Fitting a minibinder to a Haloarcula cupin

This site on a cupin type-2 domain-containing protein from Haloarcula mixes acidic loops with prolines and other nonpolar groups. A binder must cover the greasy surface without stranding charges or backbone groups that give up water.

Target sequence: MGYHHFAVDDIEPTPDRPSVQRSISDAAGLDNAAVNVYEVAPGDDIPLAYHYHDDQEELFYVLSGTLAVETPEGTYEVDENEVFVVEPDSPQRAHNPESATESVKTIVIGAPAVDDVHPYDPE

Starting 66-residue binder: QLSDAELRKKLSEEFQIFARVYEKSSKPQPSAEALISAITAGLEDDKSDPRELYELYKKMLSLMQN

Modelled complex:
């Protein structure tokens, strides 16, 4: 039995990431899902590069700014208070374009929490 | 379990894909650049331990995970 309450701003950023990641799931010791808050400056990616998962489902809930998500079907613009959901075997590249005028803040949930990522070369 | 030769081949193939994708997708990241350099050098060295190189590659893959 366990309950956790803390401010996201009190979580130390994960070192050496292409964007600022604060991991709720690590801070709370959760095993079933990866739950992270990202702050993404113009020109930065979440995560690093175009990829897909074998089994993991991913959900992006944008708290502020506009997240660009490249897919083989085209690019989506995910605005504040919008959700983008990625099924397994679905390549995507989420990023904040270099041309953007503001950072993106988004919560990203990946379930199950498995190491099943593969790089995807769109060309 | 993969042999050393099989693991080196698998690592080389996967790493080449990652390197191309990384080149196209984002600003240079110091941690990614360091890992790419180390893995590249290791794959060119026949005496390197492919299991150590694969651990470095897994660290690099963590940058693509949520």
């Amino acid at each position: 039995m366990g309950y956790h309450h803390f401010a996201v701003d009190d979580i130390e950023p994960t070192p050496d990431r292409p964007s600022v990641q604060r991991s709720i799931s690590d801070a709370a010791g959760l095993d079933n899902a990866a739950v992270n808050v990202y702050e993404v400056a113009p020109g930065d990616d979440i995560p690093l590069a175009y990829h897909y998962h074998d089994d993991q489902e991913e959900l992006f809930y944008v708290l502020s700014g506009t997240l660009a998500v490249e897919t083989p079907e085209g690019t989506y613009e995910v605005d504040e208070n919008e959700v983008f959901v990625v099924e397994p075997d679905s390549p995507q590249r989420a990023h904040n374009p270099e041309s953007a005028t503001e950072s993106v803040k988004t919560i990203v949930i990946g379930a199950p929490a498995v190491d099943d990522v593969h790089p995807y070369d769109p060309e | 379990q993969l042999s050393d030769a099989e693991l080196r081949k698998k690592l080389s193939e996967e790493f080449q894909i990652f390197a191309r994708v990384y080149e196209k997708s984002s600003k240079p990241q110091p941690s990614a650049e360091a890992l790419i350099s180390a893995i590249t050098a290791g794959l060119e060295d026949d005496k390197s331990d492919p299991r150590e190189l694969y651990e470095l590659y897994k660290k690099m893959l963590s940058l693509m995970q949520n």

All structures and binding outcomes here come from computation rather than measurement. Each mutant edits the parent, meaning the best binder so far, and is compared with it.

Q: Arg20, in the binder's first helix, forms a salt bridge with target Asp121. Does R20K enhance predicted binding?

A: No, it is about unaltered, and the parent stays. Lysine keeps the bridge and packs against Asp121, so either positive side chain seems to serve.

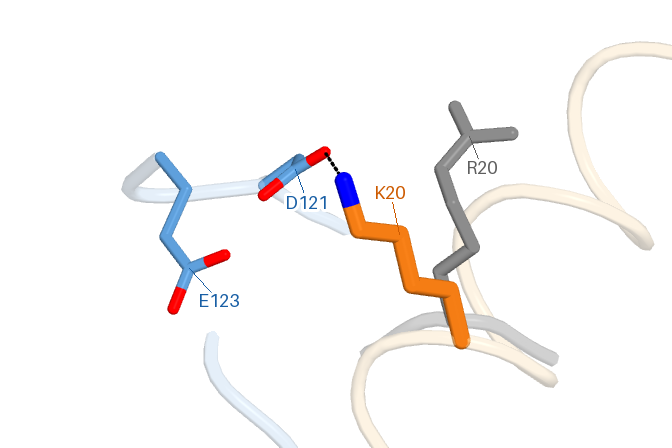
R20K near target Asp121 and Glu123, with the old side chain gray, the new one orange and target residues blue. These views use one predicted model apiece and draw its polar contacts as dashes; the text counts only contacts that most of the models share.

Q: In the third helix, Tyr57 grazes target Pro119 and Met60 makes no lasting contact. What is Y57F+M60I likely to do to binding?

A: Enhance it, by prediction, so this becomes the parent. Neither new residue steadily touches the target, and binder Gln65 loses its hydrogen bond to target Asp115. The contacts leave the gain unexplained.

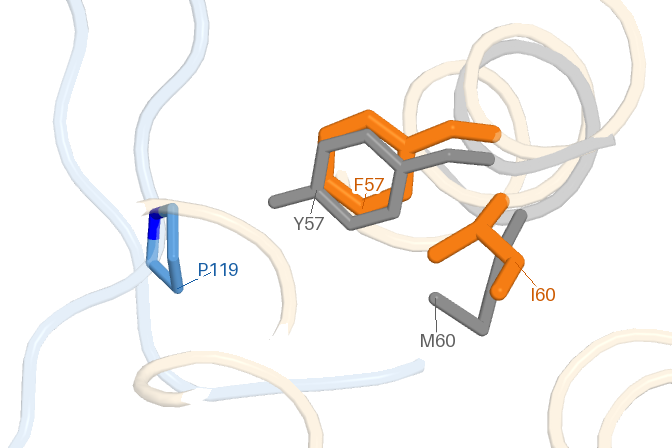
Y57F+M60I near target Pro119.

Q: Binder Glu14 hydrogen-bonds to target His118 and Ser31 to the Asp16 backbone, while Leu63 lies against target Arg17 and Leu48, and Gln65 against His53 and Val117. Would E14H+S31R+L63W+Q65T outcompete the parent?

A: No, it is predicted to lose badly. No reliable bound arrangement emerges, so no single edit can be blamed.

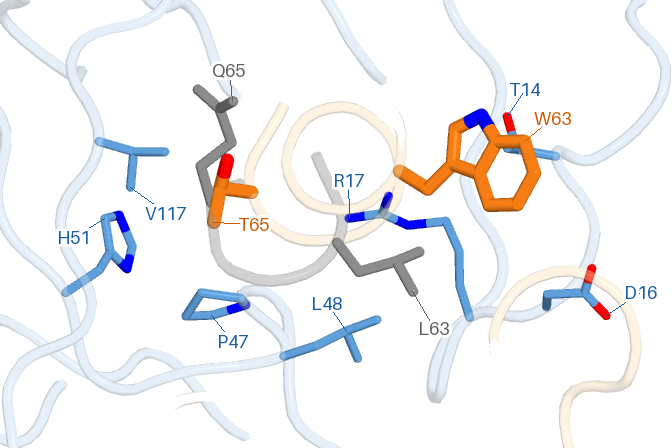
Q65T and L63W near target Asp16, Arg17, Leu48 and Val117.

Q: Give me a call on E14R alone, replacing the first-helix glutamate bonded to target His118: keep, cut or indifferent?

A: Cut; predicted binding worsens. Arginine bonds to the target's Val117 backbone instead. The histidine probably pairs better with an acceptor such as carboxylate.

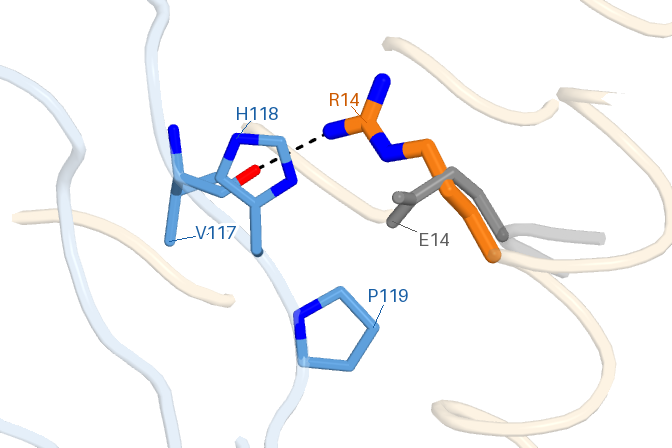
E14R beside target Val117, His118 and Pro119.

Q: Val21, in the first helix, touches target Asp121. Leu63, in the third, packs against target Arg17 and Leu48 and hydrogen-bonds to both through its backbone. Does V21W+L63W enhance predicted binding?

A: No, it greatly reduces it. Trp21 reaches target Ala49, Tyr50, Arg93 and Pro122, and Trp63 adds Asp16 and Pro18. Despite the wider coverage, either ring may be too bulky to seat well.

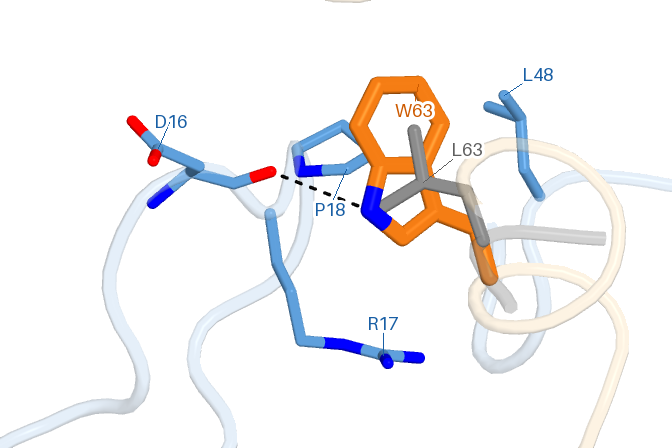
L63W against target Asp16, Arg17, Pro18 and Leu48.

Q: Binder Leu61 rests on target Val117, and Leu63 on Arg17 and Leu48. What is L61I+L63Y likely to do?

A: Likely diminish binding. Ile61 keeps its contact, while Tyr63 trades packing on target Arg17 for Asp16 and Pro18. Binder Met64 loses target His118, hinting that the helix end shifts, though either edit could be responsible.

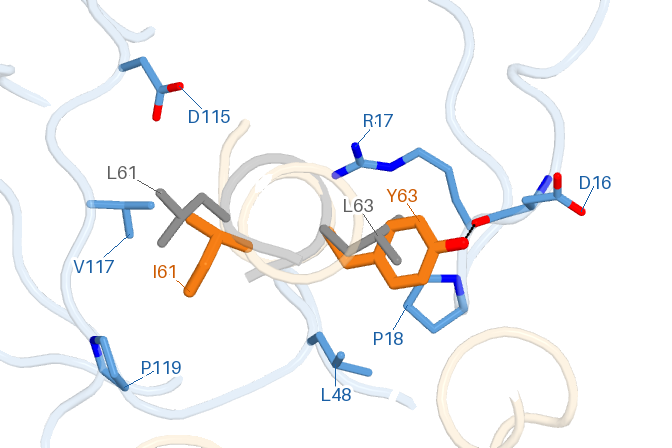
L61I+L63Y near target Asp16, Arg17, Pro18, Leu48 and Val117.

Q: Phe18, in the first helix, covers target Leu48, Ala49 and Pro119. Would the F18L mutant outcompete the parent?

A: No, it is expected to fall far behind, with no dependable docking position. Leucine is also nonpolar but probably lacks the ring's breadth to span both stretches of target chain.

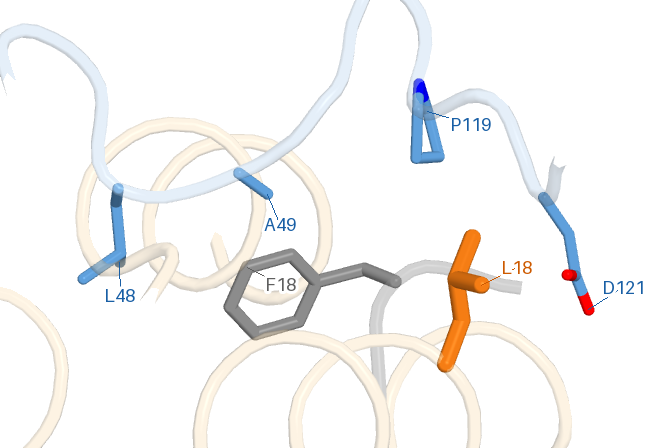
F18L laid onto the parent's pose, near target Leu48, Ala49 and Pro119.

Q: Binder Tyr22 also leans on target Leu48. Keep, cut or indifferent on Y22W?

A: Cut; modelled binding worsens. Tryptophan meets the same leucine and gains no partner, so the contacts offer no clear cause.

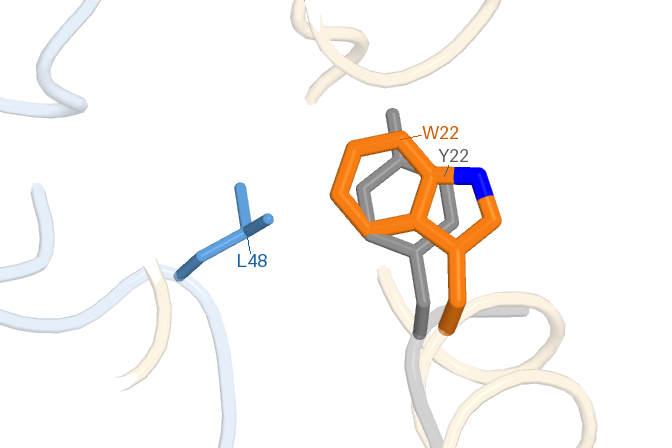
Y22W beside target Leu48.

Q: Ser25, in the loop after the first helix, only brushes target Asp45. Does S25M enhance predicted binding?

A: Yes, and the edit is carried forward. Methionine packs against Asp45, and binder Val21 gains target Ala49. A long, flexible side chain plausibly fills space that serine leaves open.

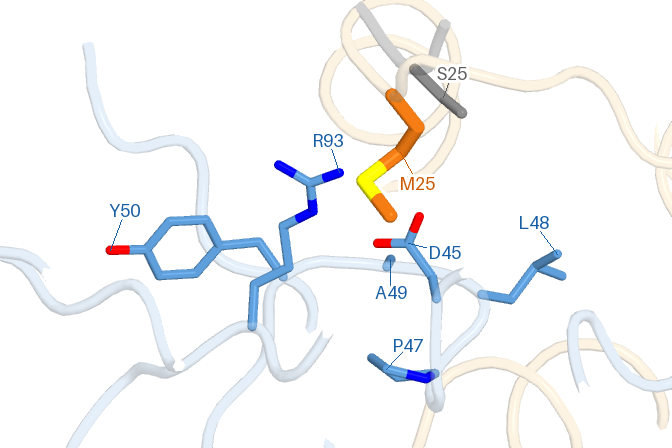
S25M among target Asp45, Pro47, Leu48, Ala49 and Arg93.

Q: Binder Val21 now sits against target Ala49, Tyr50 and Asp121. What is V21I likely to do?

A: Sharply diminish predicted binding. Isoleucine leaves Tyr50 for Pro119 and Tyr120, while binder Ala32 and Met64 lose target Leu48 and His118, respectively. In a tight spot, one extra carbon may displace the binder.

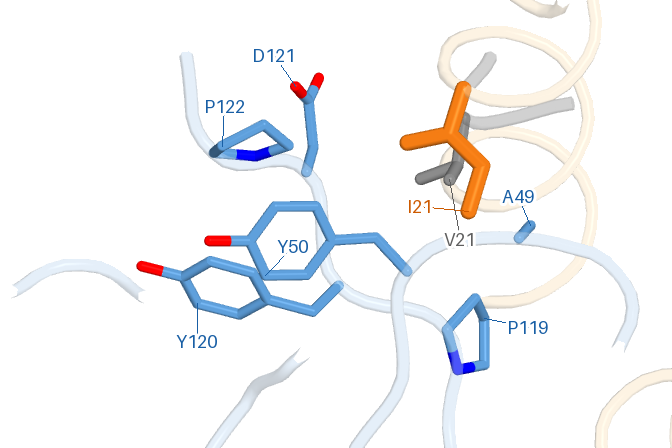
V21I among target Ala49, Tyr50, Pro119, Tyr120 and Asp121.

Q: Binder Arg20 pairs with target Asp121, and Leu63 packs against Arg17 and Leu48. Would R20Q+L63F outcompete the parent?

A: No, it is predicted to lose heavily. Neutral Gln20 hardly reaches Asp121, while Phe63 keeps its neighbors and adds target Asp16. The missing salt bridge, the larger ring or both could be the cost.

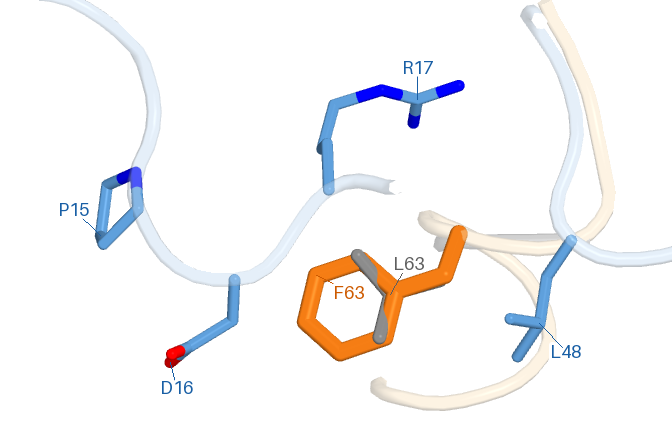
L63F near target Pro15, Asp16, Arg17 and Leu48.

Q: Binder Met25 lies against target Asp45. What is the call on M25V?

A: Cut; computed binding drops steeply. Valine touches target Pro122 instead. Its short, branched shape probably cannot follow methionine's path, so being nonpolar seems insufficient.

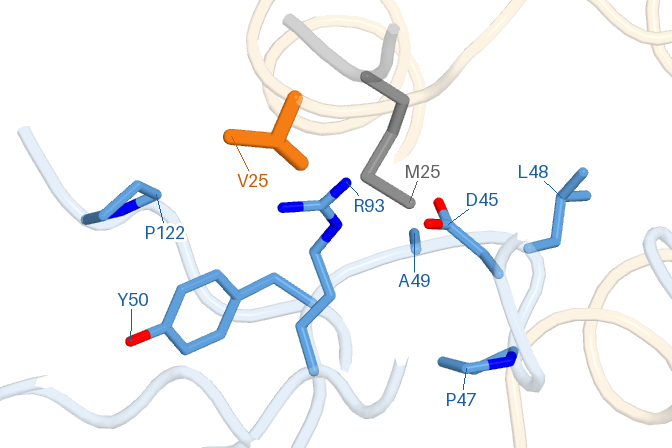
M25V near target Asp45, Arg93 and Pro122.

Q: Binder Val21 meets target Ala49, Tyr50 and Asp121, and Leu61 meets Val117. In the binder's loop, Ser26 has no steady partner and Gln29 touches target Pro18 and Leu48. Does V21R+S26N+Q29N+L61F enhance predicted binding?

A: No, it reduces it greatly. Arg21 forms a salt bridge with target Glu70 but approaches the likewise positive Arg93. Asn29 loses Pro18, Asn26 stays unengaged and Phe61 keeps Val117. Crowding and repulsion at position 21 are plausible but untested separately.

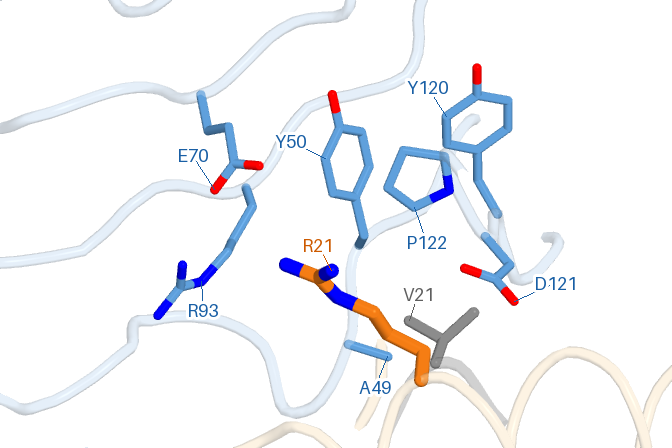
V21R near target Tyr50, Glu70, Arg93 and Pro122.

Q: With binder Val21 against target Ala49, Tyr50 and Asp121, and Gln29 against Pro18 and Leu48, what is V21A+Q29N likely to do?

A: Likely nothing, so the parent stands. Ala21 makes only glancing contact, and Asn29 exchanges Pro18 for a hydrogen bond to the target's Asp16 backbone. Valine's bulk looks dispensable, unless the edits offset each other.

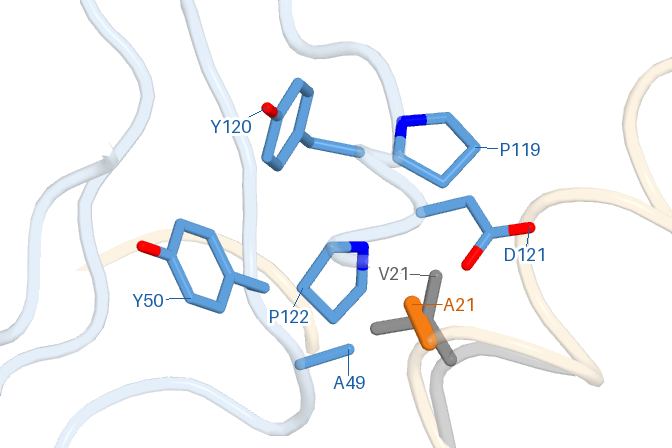
V21A near target Ala49, Tyr50 and Tyr120.

Q: Would V21Y, replacing the same valine beside target Ala49, Tyr50 and Asp121, outcompete the parent?

A: No, plausibly it would lose. Tyrosine hydrogen-bonds to target Arg93 and reaches Pro122, but leaves Asp121. Space again seems limited, although isoleucine's larger penalty suggests that shape matters too.

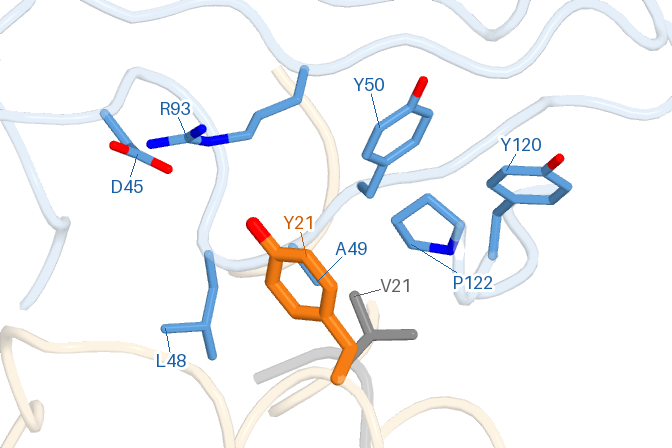
V21Y among target Ala49, Tyr50, Arg93 and Pro122.

Q: Binder Phe18 covers target Leu48, Ala49 and Pro119, and the loop's Lys27 forms a salt bridge with target Asp44. Keep, cut or indifferent on F18Y+K27Y?

A: Cut; predicted binding is much worse. Tyr18 retains only Pro119, and Tyr27 abandons the bridge for target Pro18. A hydroxyl on a nonpolar patch and a lost charge pair could each hurt.

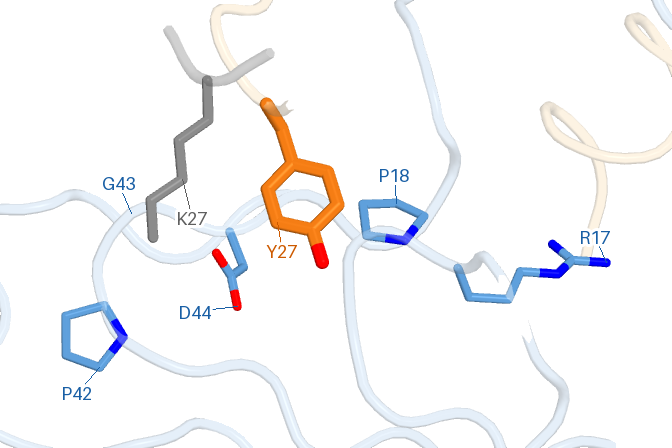
K27Y near target Pro18, Gly43 and Asp44.

Q: Binder Glu14 bonds to target His118, Lys27 pairs with Asp44, and Tyr22 and Leu63 both contact Leu48. Does E14Q+Y22Q+K27E+L63A enhance predicted binding?

A: No, it falls drastically, and no trustworthy complex appears. Stripping cover from Leu48 and offering Asp44 another acid are reasonable suspects, but their effects cannot be separated.

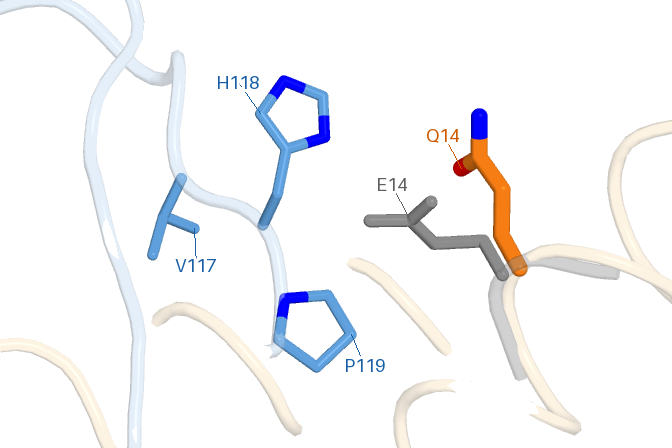
E14Q laid onto the parent's pose, near target Val117, His118 and Pro119.

Q: Ile17, in the first helix, packs against target Pro119. What is I17L likely to do?

A: Likely diminish binding. Leucine still touches the proline, but binder Glu14 loses its bond to target His118. The different branching may nudge the helix out of position.

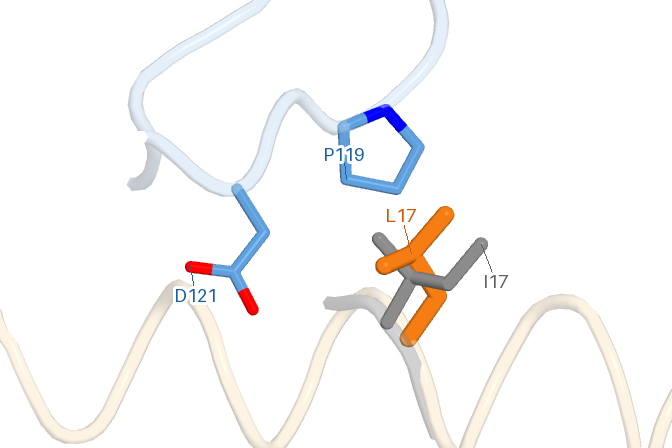
I17L beside target Pro119 and Asp121.

Q: Binder Val21 touches target Ala49, Tyr50 and Asp121, while Ala19, Leu53 and Phe57 have no steady target partners. Would A19V+V21S+L53I+F57Y outcompete the parent?

A: Yes, plausibly it would, and it becomes the parent. Ser21 hydrogen-bonds to the backbones of target Tyr50 and Tyr120. Val19 and Ile53 stay clear of the target, and the restored Tyr57 skims Pro119. A small hydroxyl linking two target segments is an appealing explanation, but this mutant does not isolate it.

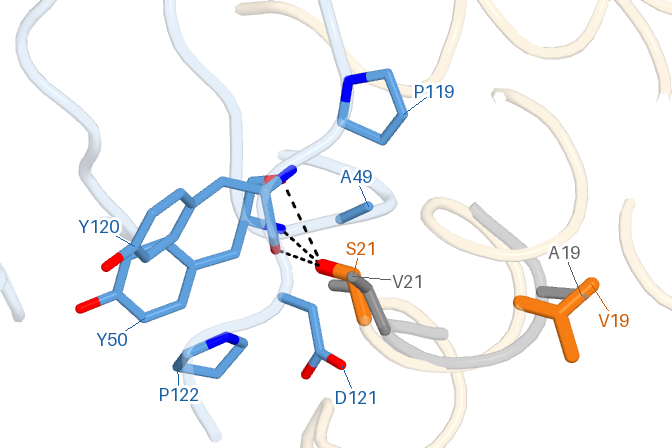
V21S and A19V, with target Ala49, Tyr50, Tyr120 and Asp121.

This last mutant is the best overall, predicted to bind far better than the start through a confidently modelled interface. It carries A19V+V21S+S25M+L53I+M60I.

Final sequence: QLSDAELRKKLSEEFQIFVRSYEKMSKPQPSAEALISAITAGLEDDKSDPREIYELYKKILSLMQN

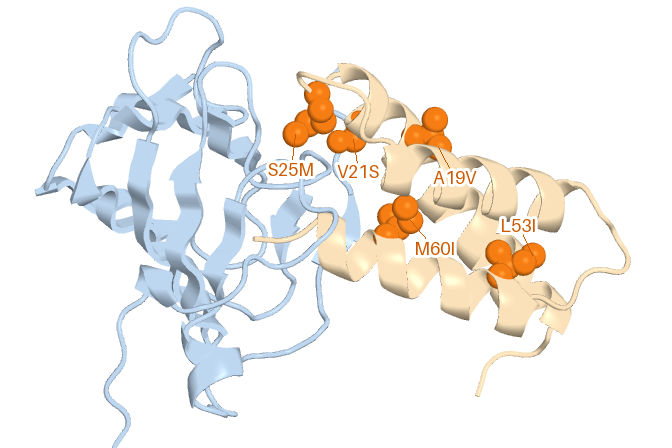
The final complex, with the target pale blue, the binder pale orange and side chains that differ from the start as orange spheres.

The predictions favor a close nonpolar fit over target Leu48, Ala49 and Pro119, supplied by binder Ile17, Phe18, Tyr22, Leu63 and Met64. They favor flexible methionine at binder position 25, which finally spans target Asp45, Pro47, Leu48, Ala49 and Arg93, and a small residue at 21, with serine able to bond to the target backbone.

Around that core, the favored design keeps binder Glu14 for target His118, a positive charge at binder position 20 for target Asp121, and binder Lys27 for target Asp44. Its tail holds target Arg17, Asn36 and Tyr38 through backbone hydrogen bonds.

The predictions argue against anything larger than valine at 21, valine at 25, arginine at 14, tryptophan at 22 and leucine at 17 or 18. Aromatic rings at 63 and removal of the salt bridges also look unfavorable, though these appear only alongside other edits.